Nanobody variants against a Coprobacter 5'-nucleotidase-like protein

Target, the 5'-nucleotidase-like protein from Coprobacter: MNTLKYIIVGVVLYTITACTATHYTVIESKGYTIPVTERLDASPDASVAEIINIYKTKVDSITSRVIGQSEIAMDVERPQSCLSNFTSDLLVETAEKNTGKKCDFGVMNIGGIRTSLPEGDITVGNIFSIFPFENSISVITLKGKDVKDLFDIIARRGGEGVSKQVEVKIGKDGKAYGLKINGEKIDDSRLYTIATIDYIANGNDELIPFKNSVSRTDLDLRLRDVMLQYIADKTAKGEKLKASLDNRLIQEK

Starting nanobody (both chains numbered sequentially): QVQLQESGGGLVQAGGSLRLSCAASGTSSSGYLMGWYRQAPGKERELVAGILILDITYYADSVKGRFTISRDNAKNTVYLQMNSLKPEDTAVYYCAVAENSSSVYAGSADYWGQGTQVTVSS

Folding the sequences together gives this model.
């Protein structure tokens, strides 16, 4: 039911208005978020059909374009995956570049990554399907106690996207063990700077410790646009995307 | 067939500004990239700035914050505003269009202008 809605509408209705994705969007997990103006909906004659076809042709033309290449296919899954590793690492890199300050780690919800990235050619449409939401990047500060609580929730959820600075094991009891950030155990009273998205910074997906933030800065940067820019920059440098699994988040058997 | 004509090069003192223009003819609808490469004597050609799909802009690290690329779609013209010019910016600047990303990966493009000289004196 929701999958068919996402496929059919494809967030095609997004880019023609000044409205955000939350208004018109996230209708298709593999579709495109180009909004359609009310003008397209208002005319019932043959000229309406012609206008709709013109916009459909423009949408298809844009979304089919190759923006870059990946060395590997990147899946999204729990407890850890190449695409969630890539995305959470990108959040940290972007936050550090835009603030000029170090981030301790990054968090991306698995549910916000809606499909896989192909090996080889990456189209604009692929990126809109992966990140169909209009989420922006947020930088948020938590106390170490709240970071510990956060990772117990991540463990109970079976994992979320975490950046390379993280090392943690999910025990058989669904609790977090051995948590380290940049090789150091968590200090309960220390402040930790976290790159994430606005949806997560609001404490969604059960990640309620984010509501206890000491500070929050919302960047005027949408994750999807950051991803598109990142791929374009790599292509301009003659480089392909890459990612790997590592020991950042391990499920105990 | 796309034809590209550059203008706006010249001699300028360090710290000065120039604005390059590239007029396209022959119906350049939407390639992967339209932008500027440069080649200094004895150096390899490098991508300096480009407008990519979705109006995404690219700048080489050496020019970020000093150069600005823009487009006038009504005139099929791309501009490169070059501020705070340095002697290291001395090169022939080429307007170029790449139809797809594969040409850019190869360090090239599909259509080239004849080039315009930019000389920055100390």
């Amino acid at each position: 039911m929701n999958t068919l809605k996402y496929i059919i509408v494809g967030v095609v209705l997004y880019t023609i208005t000044a409205c955000t994705a939350t208004h018109y969007t996230v209708i298709e997990s593999k579709g495109y978020t180009i909004p359609v103006t009310e003008r397209l909906d208002a005319s019932p004659d043959a000229s309406v059909a012609e206008i709709i076809n013109i916009y459909k042709t423009k949408v298809d033309s844009i979304t089919s374009r190759v923006i870059g290449q990946s060395e590997i296919a990147m899946d999204v899954e729990r407890p850890q995956s190449c695409l969630s590793n890539f995305t959470s690492d990108l959040l940290v890199e972007t936050a550090e570049k835009n603030t000029g300050k170090k981030c301790d780690f990054g968090v991306m919800n698995i549910g916000g990554i809606r499909t896989s990235l192909p090996e080889g050619d990456i189209t604009v449409g692929n990126i809109f399907s992966i990140f169909p939401f209009e989420n922006s990047i947020s930088v948020i500060t938590l106390k170490g106690k709240d970071v510990k609580d956060l990772f117990d929730i991540i463990a109970r959820r079976g994992g979320e996207g975490v950046s390379k600075q993280v090392e943690v094991k999910i025990g058989k009891d669904g609790k977090a063990y051995g948590l380290k950030i940049n090789g150091e155990k968590i200090d309960d009273s220390r402040l930790y700077t976290i790159a994430t998205i606005d949806y997560i910074a609001n404490g969604n997906d059960e990640l309620i410790p984010f509501k206890n933030s000491v500070s929050r800065t919302d960047l005027d940067l949408r994750l999807r646009d950051v991803m598109l820019q990142y791929i374009a920059d790599k292509t301009a440098k003659g480089e392909k995307l890459k990612a790997s699994l590592d020991n950042r988040l391990i499920q105990e058997k | 067939q796309v034809q590209l004509q550059e203008s706006g090069g010249g001699l300028v003192q360090a710290g000065g500004s120039l604005r390059l223009s590239c007029a396209a003819s022959g119906t350049s609808s939407s390639g992967y990239l339209m932008g500027w490469y440069r080649q200094a004597p004895g150096k390899e050609r490098e991508l300096v700035a480009g407008i990519l799909i979705l109006d995404i802009t690219y700048y080489a690290d050496s020019v970020k914050g000093r150069f600005t690329i823009s487009r006038d779609n009504a005139k099929n013209t791309v501009y490169l505003q070059m501020n705070s010019l340095k002697p290291e910016d001395t090169a022939v600047y080429y307007c170029a269009v790449a139809e797809n990303s594969s040409s850019v990966y190869a360090g090239s493009a599909d259509y080239w202008g004849q080039g315009t000289q930019v000389t920055v004196s100390s």

All structures and binding outcomes here are predictions, with no experimental measurements behind them.

The S101A, Y105R variant should bind the target more tightly than the starting nanobody. In CDR3, Tyr105 lies against the target's Gln69, Thr235, Gly238 and Glu239, hydrogen bonding to Thr235 and to the backbone of Gln69 and Glu239. Arg105 gives up much of that, bonding to Gln69 and resting on Gly238 and Lys240, whose positive charge should repel it. Ala101 brushes a longer stretch of the target than serine does, Val66 through Gln69 as well as Thr235, but only lightly. These contacts don't readily explain the gain. Both substitutions carry forward, making this the parent, the design that new variants are built on and compared with.

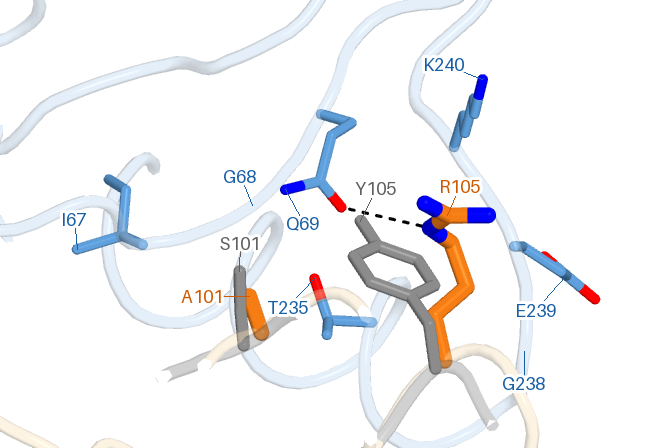
Y105R and S101A near the target's Gln69, Thr235 and Lys240, with old side chains gray, new ones orange and target residues blue. Throughout, dashed lines are the polar contacts of just the one model drawn; only those that persist from model to model count as bonds in the text.

If Y58F and A101F are introduced, predicted binding drops sharply. Tyr58, in CDR2, normally rests on Asp233 and Ala236 of a target helix, and phenylalanine keeps its ring while removing the hydroxyl. At 101, a large ring replaces a methyl group already close to the target's Val66 to Gln69 stretch, so crowding is plausible. The variant has no reliable docked structure to check this against, and the parent stays.

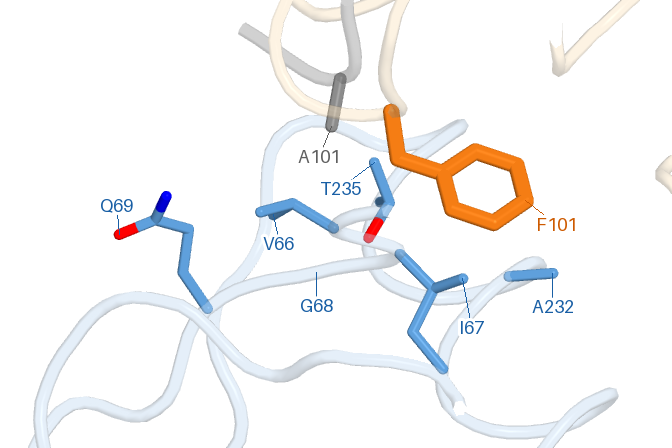
A101F beside the target's Val66, Ile67, Gly68 and Thr235.

G31S with R105G is a probable improvement. Gly105 only grazes the target from Thr235 to Gly238. It loses the arginine's hydrogen bond to Gln69, but also removes the positive charge beside Lys240, which may be a worthwhile trade. In CDR1, Ser31 makes faint contact with the target's Arg65, where glycine has no consistent partner. The nanobody's Leu52 and Ile56 also settle against Ala232, so the benefit could partly come from better seating of CDR2. Both substitutions join the parent.

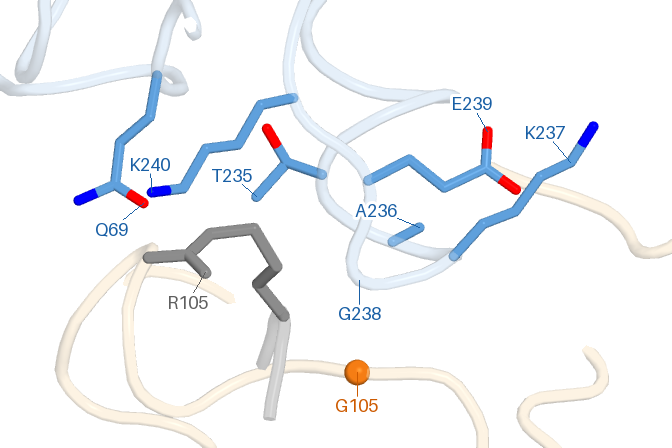
R105G with the target's Gln69 and the stretch from Thr235 to Lys240.

The L52S, I53F, A101S, G107S variant should bind much more weakly than the parent. It yields no trustworthy pose, so we can only consider what it disturbs. Leu52 covers the target's Ala232, a job that small, polar serine is poorly suited for. Ile53 fits against Arg65 and Ile67, and phenylalanine changes that shape. Position 101 returns to its original serine, while Gly107 has no regular target contact to lose. The CDR2 substitutions are reasonable suspects, and none of the four is kept.

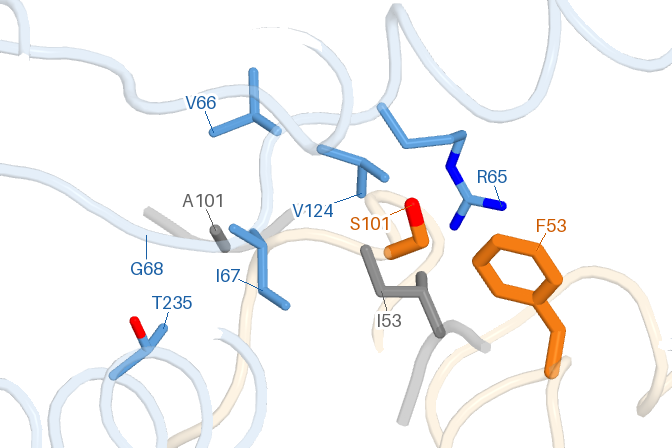
I53F and A101S placed in the parent's pose, near the target's Arg65, Val66 and Ile67.

With I53Y, L54M, G105L and A106W introduced, the prediction is stronger binding. Tyr53 keeps the isoleucine's contacts with the target's Arg65 and Ile67 and reaches across to Leu228 and Ala232, packing against both and hydrogen bonding to their backbone. Tyrosine suits a spot that offers both nonpolar surface and backbone polar groups. Met54 retains the leucine's contacts with Val124 and Leu228 and adds Phe128, as a longer, flexible hydrophobic chain might.

Leu105 fills in against the target's Gln69, Thr235 and Gly238 without bringing a charge back near Lys240. Trp106 has no steady contact, whereas alanine grazes Ala236 to Gly238, so it may be a passenger. Elsewhere, the nanobody's Ser30 gains a side-chain hydrogen bond to Arg65, and Ile56 loses touch with Ala232. The credit can't be divided among the four substitutions, and all pass into the new parent.

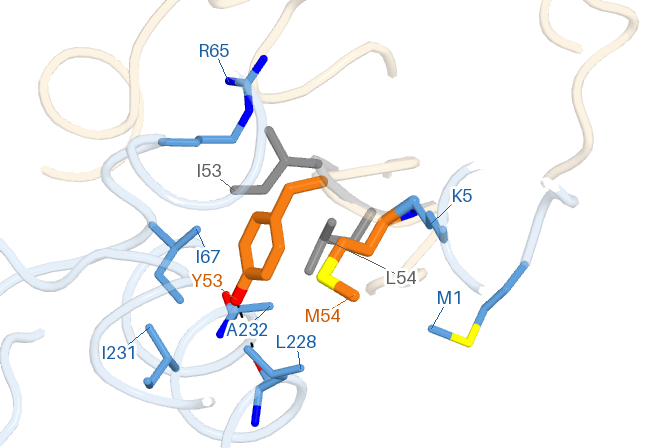
I53Y and L54M with the target's Arg65, Ile67, Leu228 and Ala232.

S30L, L52R, Y53F and Y58F together probably impair binding severely. In the parent, Ser30 holds the target's Arg65 through both backbone and side chain, and leucine cannot supply the side-chain bond. Phe53 lacks the hydroxyl that tyrosine offers to the backbone of Leu228 and Ala232. Arg52 brings a long, charged group to the nonpolar contact with Ala232, and Phe58 alters the ring lying along Asp233, Ala236 and Lys237. No dependable complex emerges to separate these effects, and the parent is unchanged.

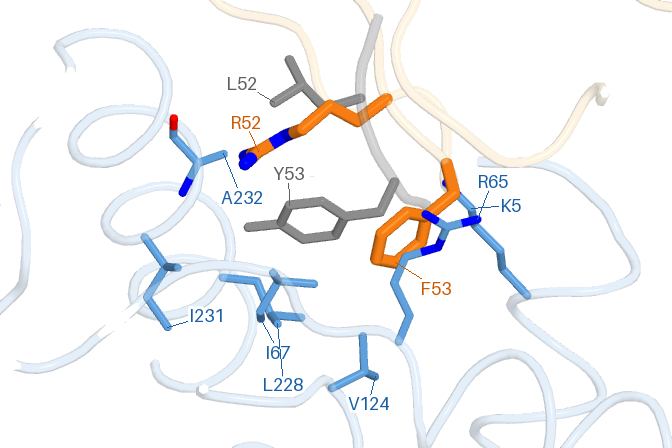
Y53F and L52R overlaid on the parent's pose, with the target's Arg65, Leu228 and Ala232.

The S30Q, L52Q, Y58S, A101G variant should bind far less well than the parent, and its placement on the target is uncertain. Serine at 58 removes the ring covering the target's Asp233, Ala236 and Lys237, glycine at 101 removes the methyl now resting on Ile67, and glutamine at 52 makes the Ala232 contact polar. Gln30 can hydrogen bond, but may be too long to meet Arg65 as serine does. Lost packing is a likely explanation, and the set is dropped.

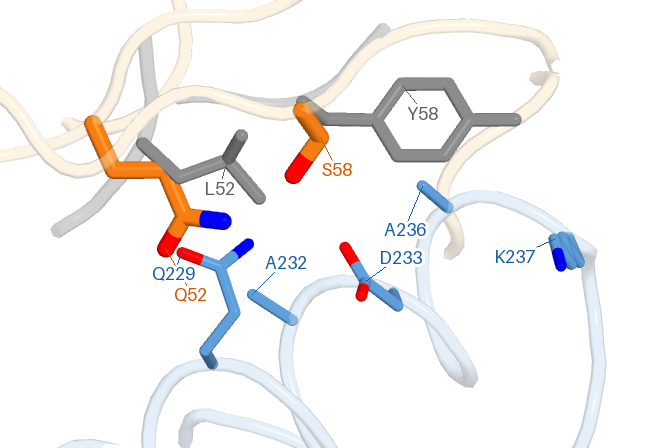
Y58S and L52Q set in the parent's pose, beside the target's Ala232, Asp233, Ala236 and Lys237.

If S31L and Y58P go in, expect a large loss of binding. Ser31 only skims the target's Arg65, so little contact is at stake there, though leucine needs more room. Proline at 58 takes the aromatic ring off Asp233, Ala236 and Lys237 and could distort the nanobody's backbone. That looks the more disruptive substitution, but there is no credible pose to confirm it. The parent stands.

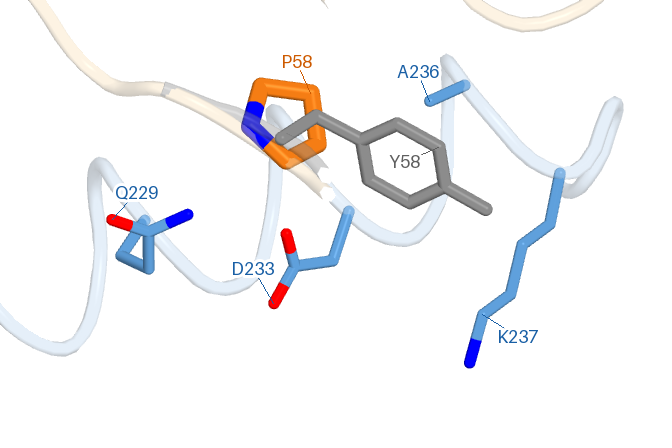
Y58P superimposed on the parent's pose, with the target's Asp233, Ala236 and Lys237.

Y53W with M54Q is a probable impairment. Trp53 still contacts the target's Arg65, Ile67 and Ala232 and picks up Val124, but it loses the packing on Leu228 and the tyrosine's backbone hydrogen bonds. Gln54 leaves the hydrophobic patch of Val124, Phe128 and Leu228 and merely brushes Ile62. Glutamine is about as long as methionine, which suggests that nonpolar character matters here, and a bigger ring at 53 does not rescue the pair. Tyr53 and Met54 stay.

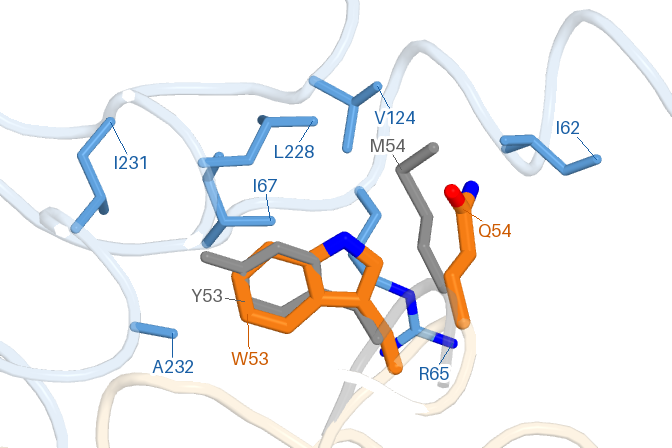
Y53W and M54Q among the target's Ile62, Arg65, Ile67, Val124, Leu228 and Ala232.

The S31E, V104L variant should bind considerably more weakly than the parent. This is hard to explain from the contacts. Glutamate at 31 looks like a natural partner for the target's Arg65, which serine hardly reaches, and leucine is only one carbon larger than the valine resting on Thr235. Either position could be short of space, but the variant gives no convincing binding geometry. Neither substitution is retained.

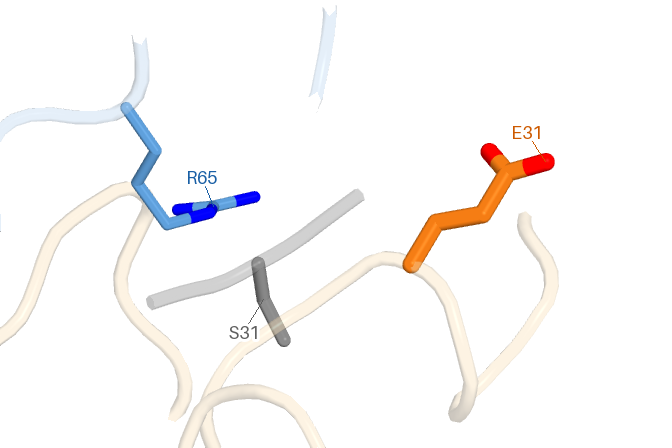
S31E placed in the parent's pose next to the target's Arg65.

Introducing S30R, S31T, L52E and D55V gives a prediction of much poorer binding, with no well-defined pose. Arg30 replaces a hydrogen-bonding partner of the target's Arg65 with a like charge, and Thr31 adds bulk next door. Glu52 puts a carboxylate where leucine covers Ala232. Asp55 has no lasting target contact, so any effect of valine may be through loop shape. The two new charges are plausible causes, and the parent remains.

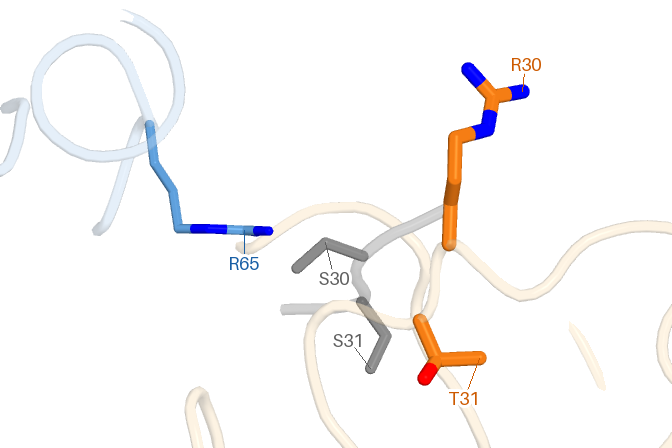
S30R and S31T overlaid on the parent's pose, near the target's Arg65.

Y32W, Y53F, D55E and V104L together are a probable heavy loss. Tyr32, in CDR1, hydrogen bonds to the backbone of the target's Ile67 and lies against Ile67 and Thr235. Tryptophan is bulkier and cannot put a donor in the same place. Phe53 again gives up the hydroxyl, Leu104 enlarges the residue on Thr235, and Glu55 lengthens one with no regular partner. The docking is too uncertain to show which matters, so conservative as they look, all four are discarded.

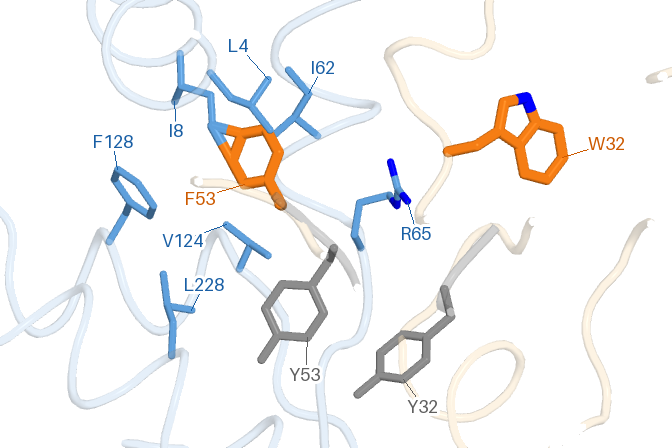
Y53F and Y32W shown with the target's Ile62, Arg65, Val124, Phe128 and Leu228.

The Y32I, Y58M variant should hold the target far more loosely than the parent. Both replacements are hydrophobic, but isoleucine cannot make the tyrosine's hydrogen bond to the target's Ile67, and methionine offers no flat ring to Asp233, Ala236 and Lys237. No reliable pose results, suggesting that at least one of these sites needs more than a greasy side chain. The parent keeps both tyrosines.

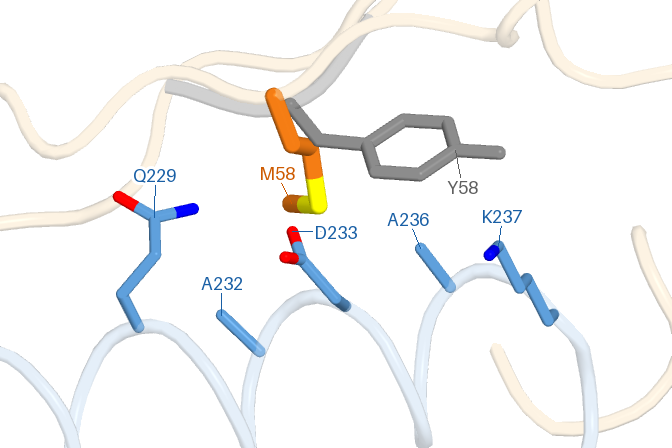
Y58M set in the parent's pose, along the target's Asp233, Ala236 and Lys237.

If L52A, D55L, I56R and A101I are introduced, binding is expected to fall steeply. Ala52 is probably too short to cover the target's Ala232, while Ile101 may be too large for the space alanine occupies beside Ile67. Arg56 puts a charge where isoleucine sits against Leu228 and Gln229, and Leu55 adds a hydrophobic group at a position without steady contact. With no settled complex these remain inferences, and nothing carries forward.

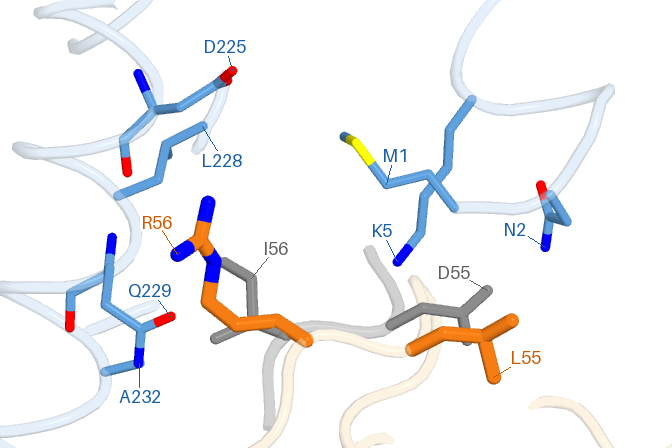
I56R and D55L superimposed on the parent's pose, near the target's Asp225, Leu228 and Gln229.

S30Q, M54Y, Y58M and A101T together probably weaken binding greatly. A rigid tyrosine may not fit where methionine reaches among the target's Val124, Phe128 and Leu228, and threonine adds a polar branch beside Ile67. Gln30 and Met58 again replace the serine bonded to Arg65 and the ring over Ala236. The variant cannot be placed on the target with any certainty, and the parent is retained.

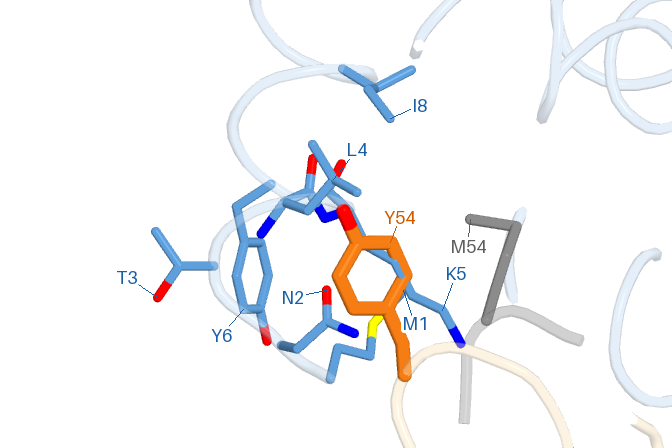
M54Y placed in the parent's pose, with the target's Leu4, Lys5, Tyr6 and Ile8.

The best design overall carries G31S, I53Y, L54M, S101A, Y105L and A106W relative to the start. It has a confidently modelled interface and is predicted to bind far better than the starting nanobody.

Final sequence: QVQLQESGGGLVQAGGSLRLSCAASGTSSSSYLMGWYRQAPGKERELVAGILYMDITYYADSVKGRFTISRDNAKNTVYLQMNSLKPEDTAVYYCAVAENASSVLWGSADYWGQGTQVTVSS

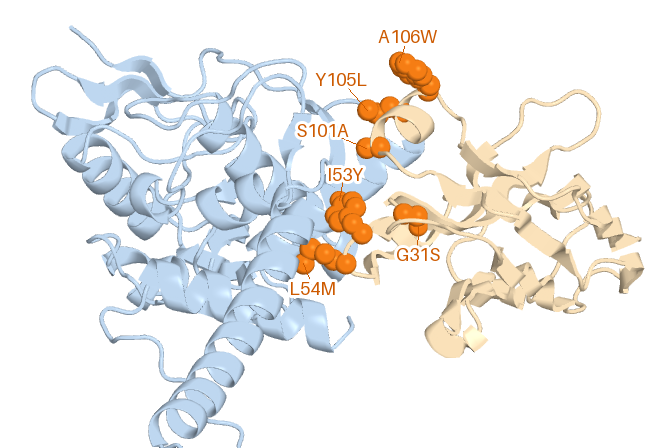
The whole final complex, with the target pale blue, the nanobody pale orange and side chains that differ from the start as orange spheres.

For this target, the predictions favor a binder that covers the helix from Leu228 to Lys237 and the neighboring Arg65 to Gln69 stretch. CDR2 carries much of the interface. It calls for tyrosine at 53, spanning both segments and bonding to the helix backbone, and a flexible hydrophobic residue at 54 for the target's Val124, Phe128 and Leu228. The nanobody's Leu52, Ile56 and Tyr58 line the helix, helped by framework Leu47 on Ala236 and a backbone hydrogen bond from Thr57 to Gln229. In CDR1, the favored residues are Ser30 for the target's Arg65 and Tyr32 for Ile67. In CDR3, they are a small alanine at 101, valine at 104 against Thr235, and an uncharged residue such as leucine at 105.

The predictions argue against losing the tyrosines at 32, 53 and 58, putting polar or short side chains at 52, making 54 polar, adding bulk at 31, 101 or 104, and placing positive charge near the target's Arg65 or Lys240. Every variant changes several residues at once, so these preferences are best read as trends across the set.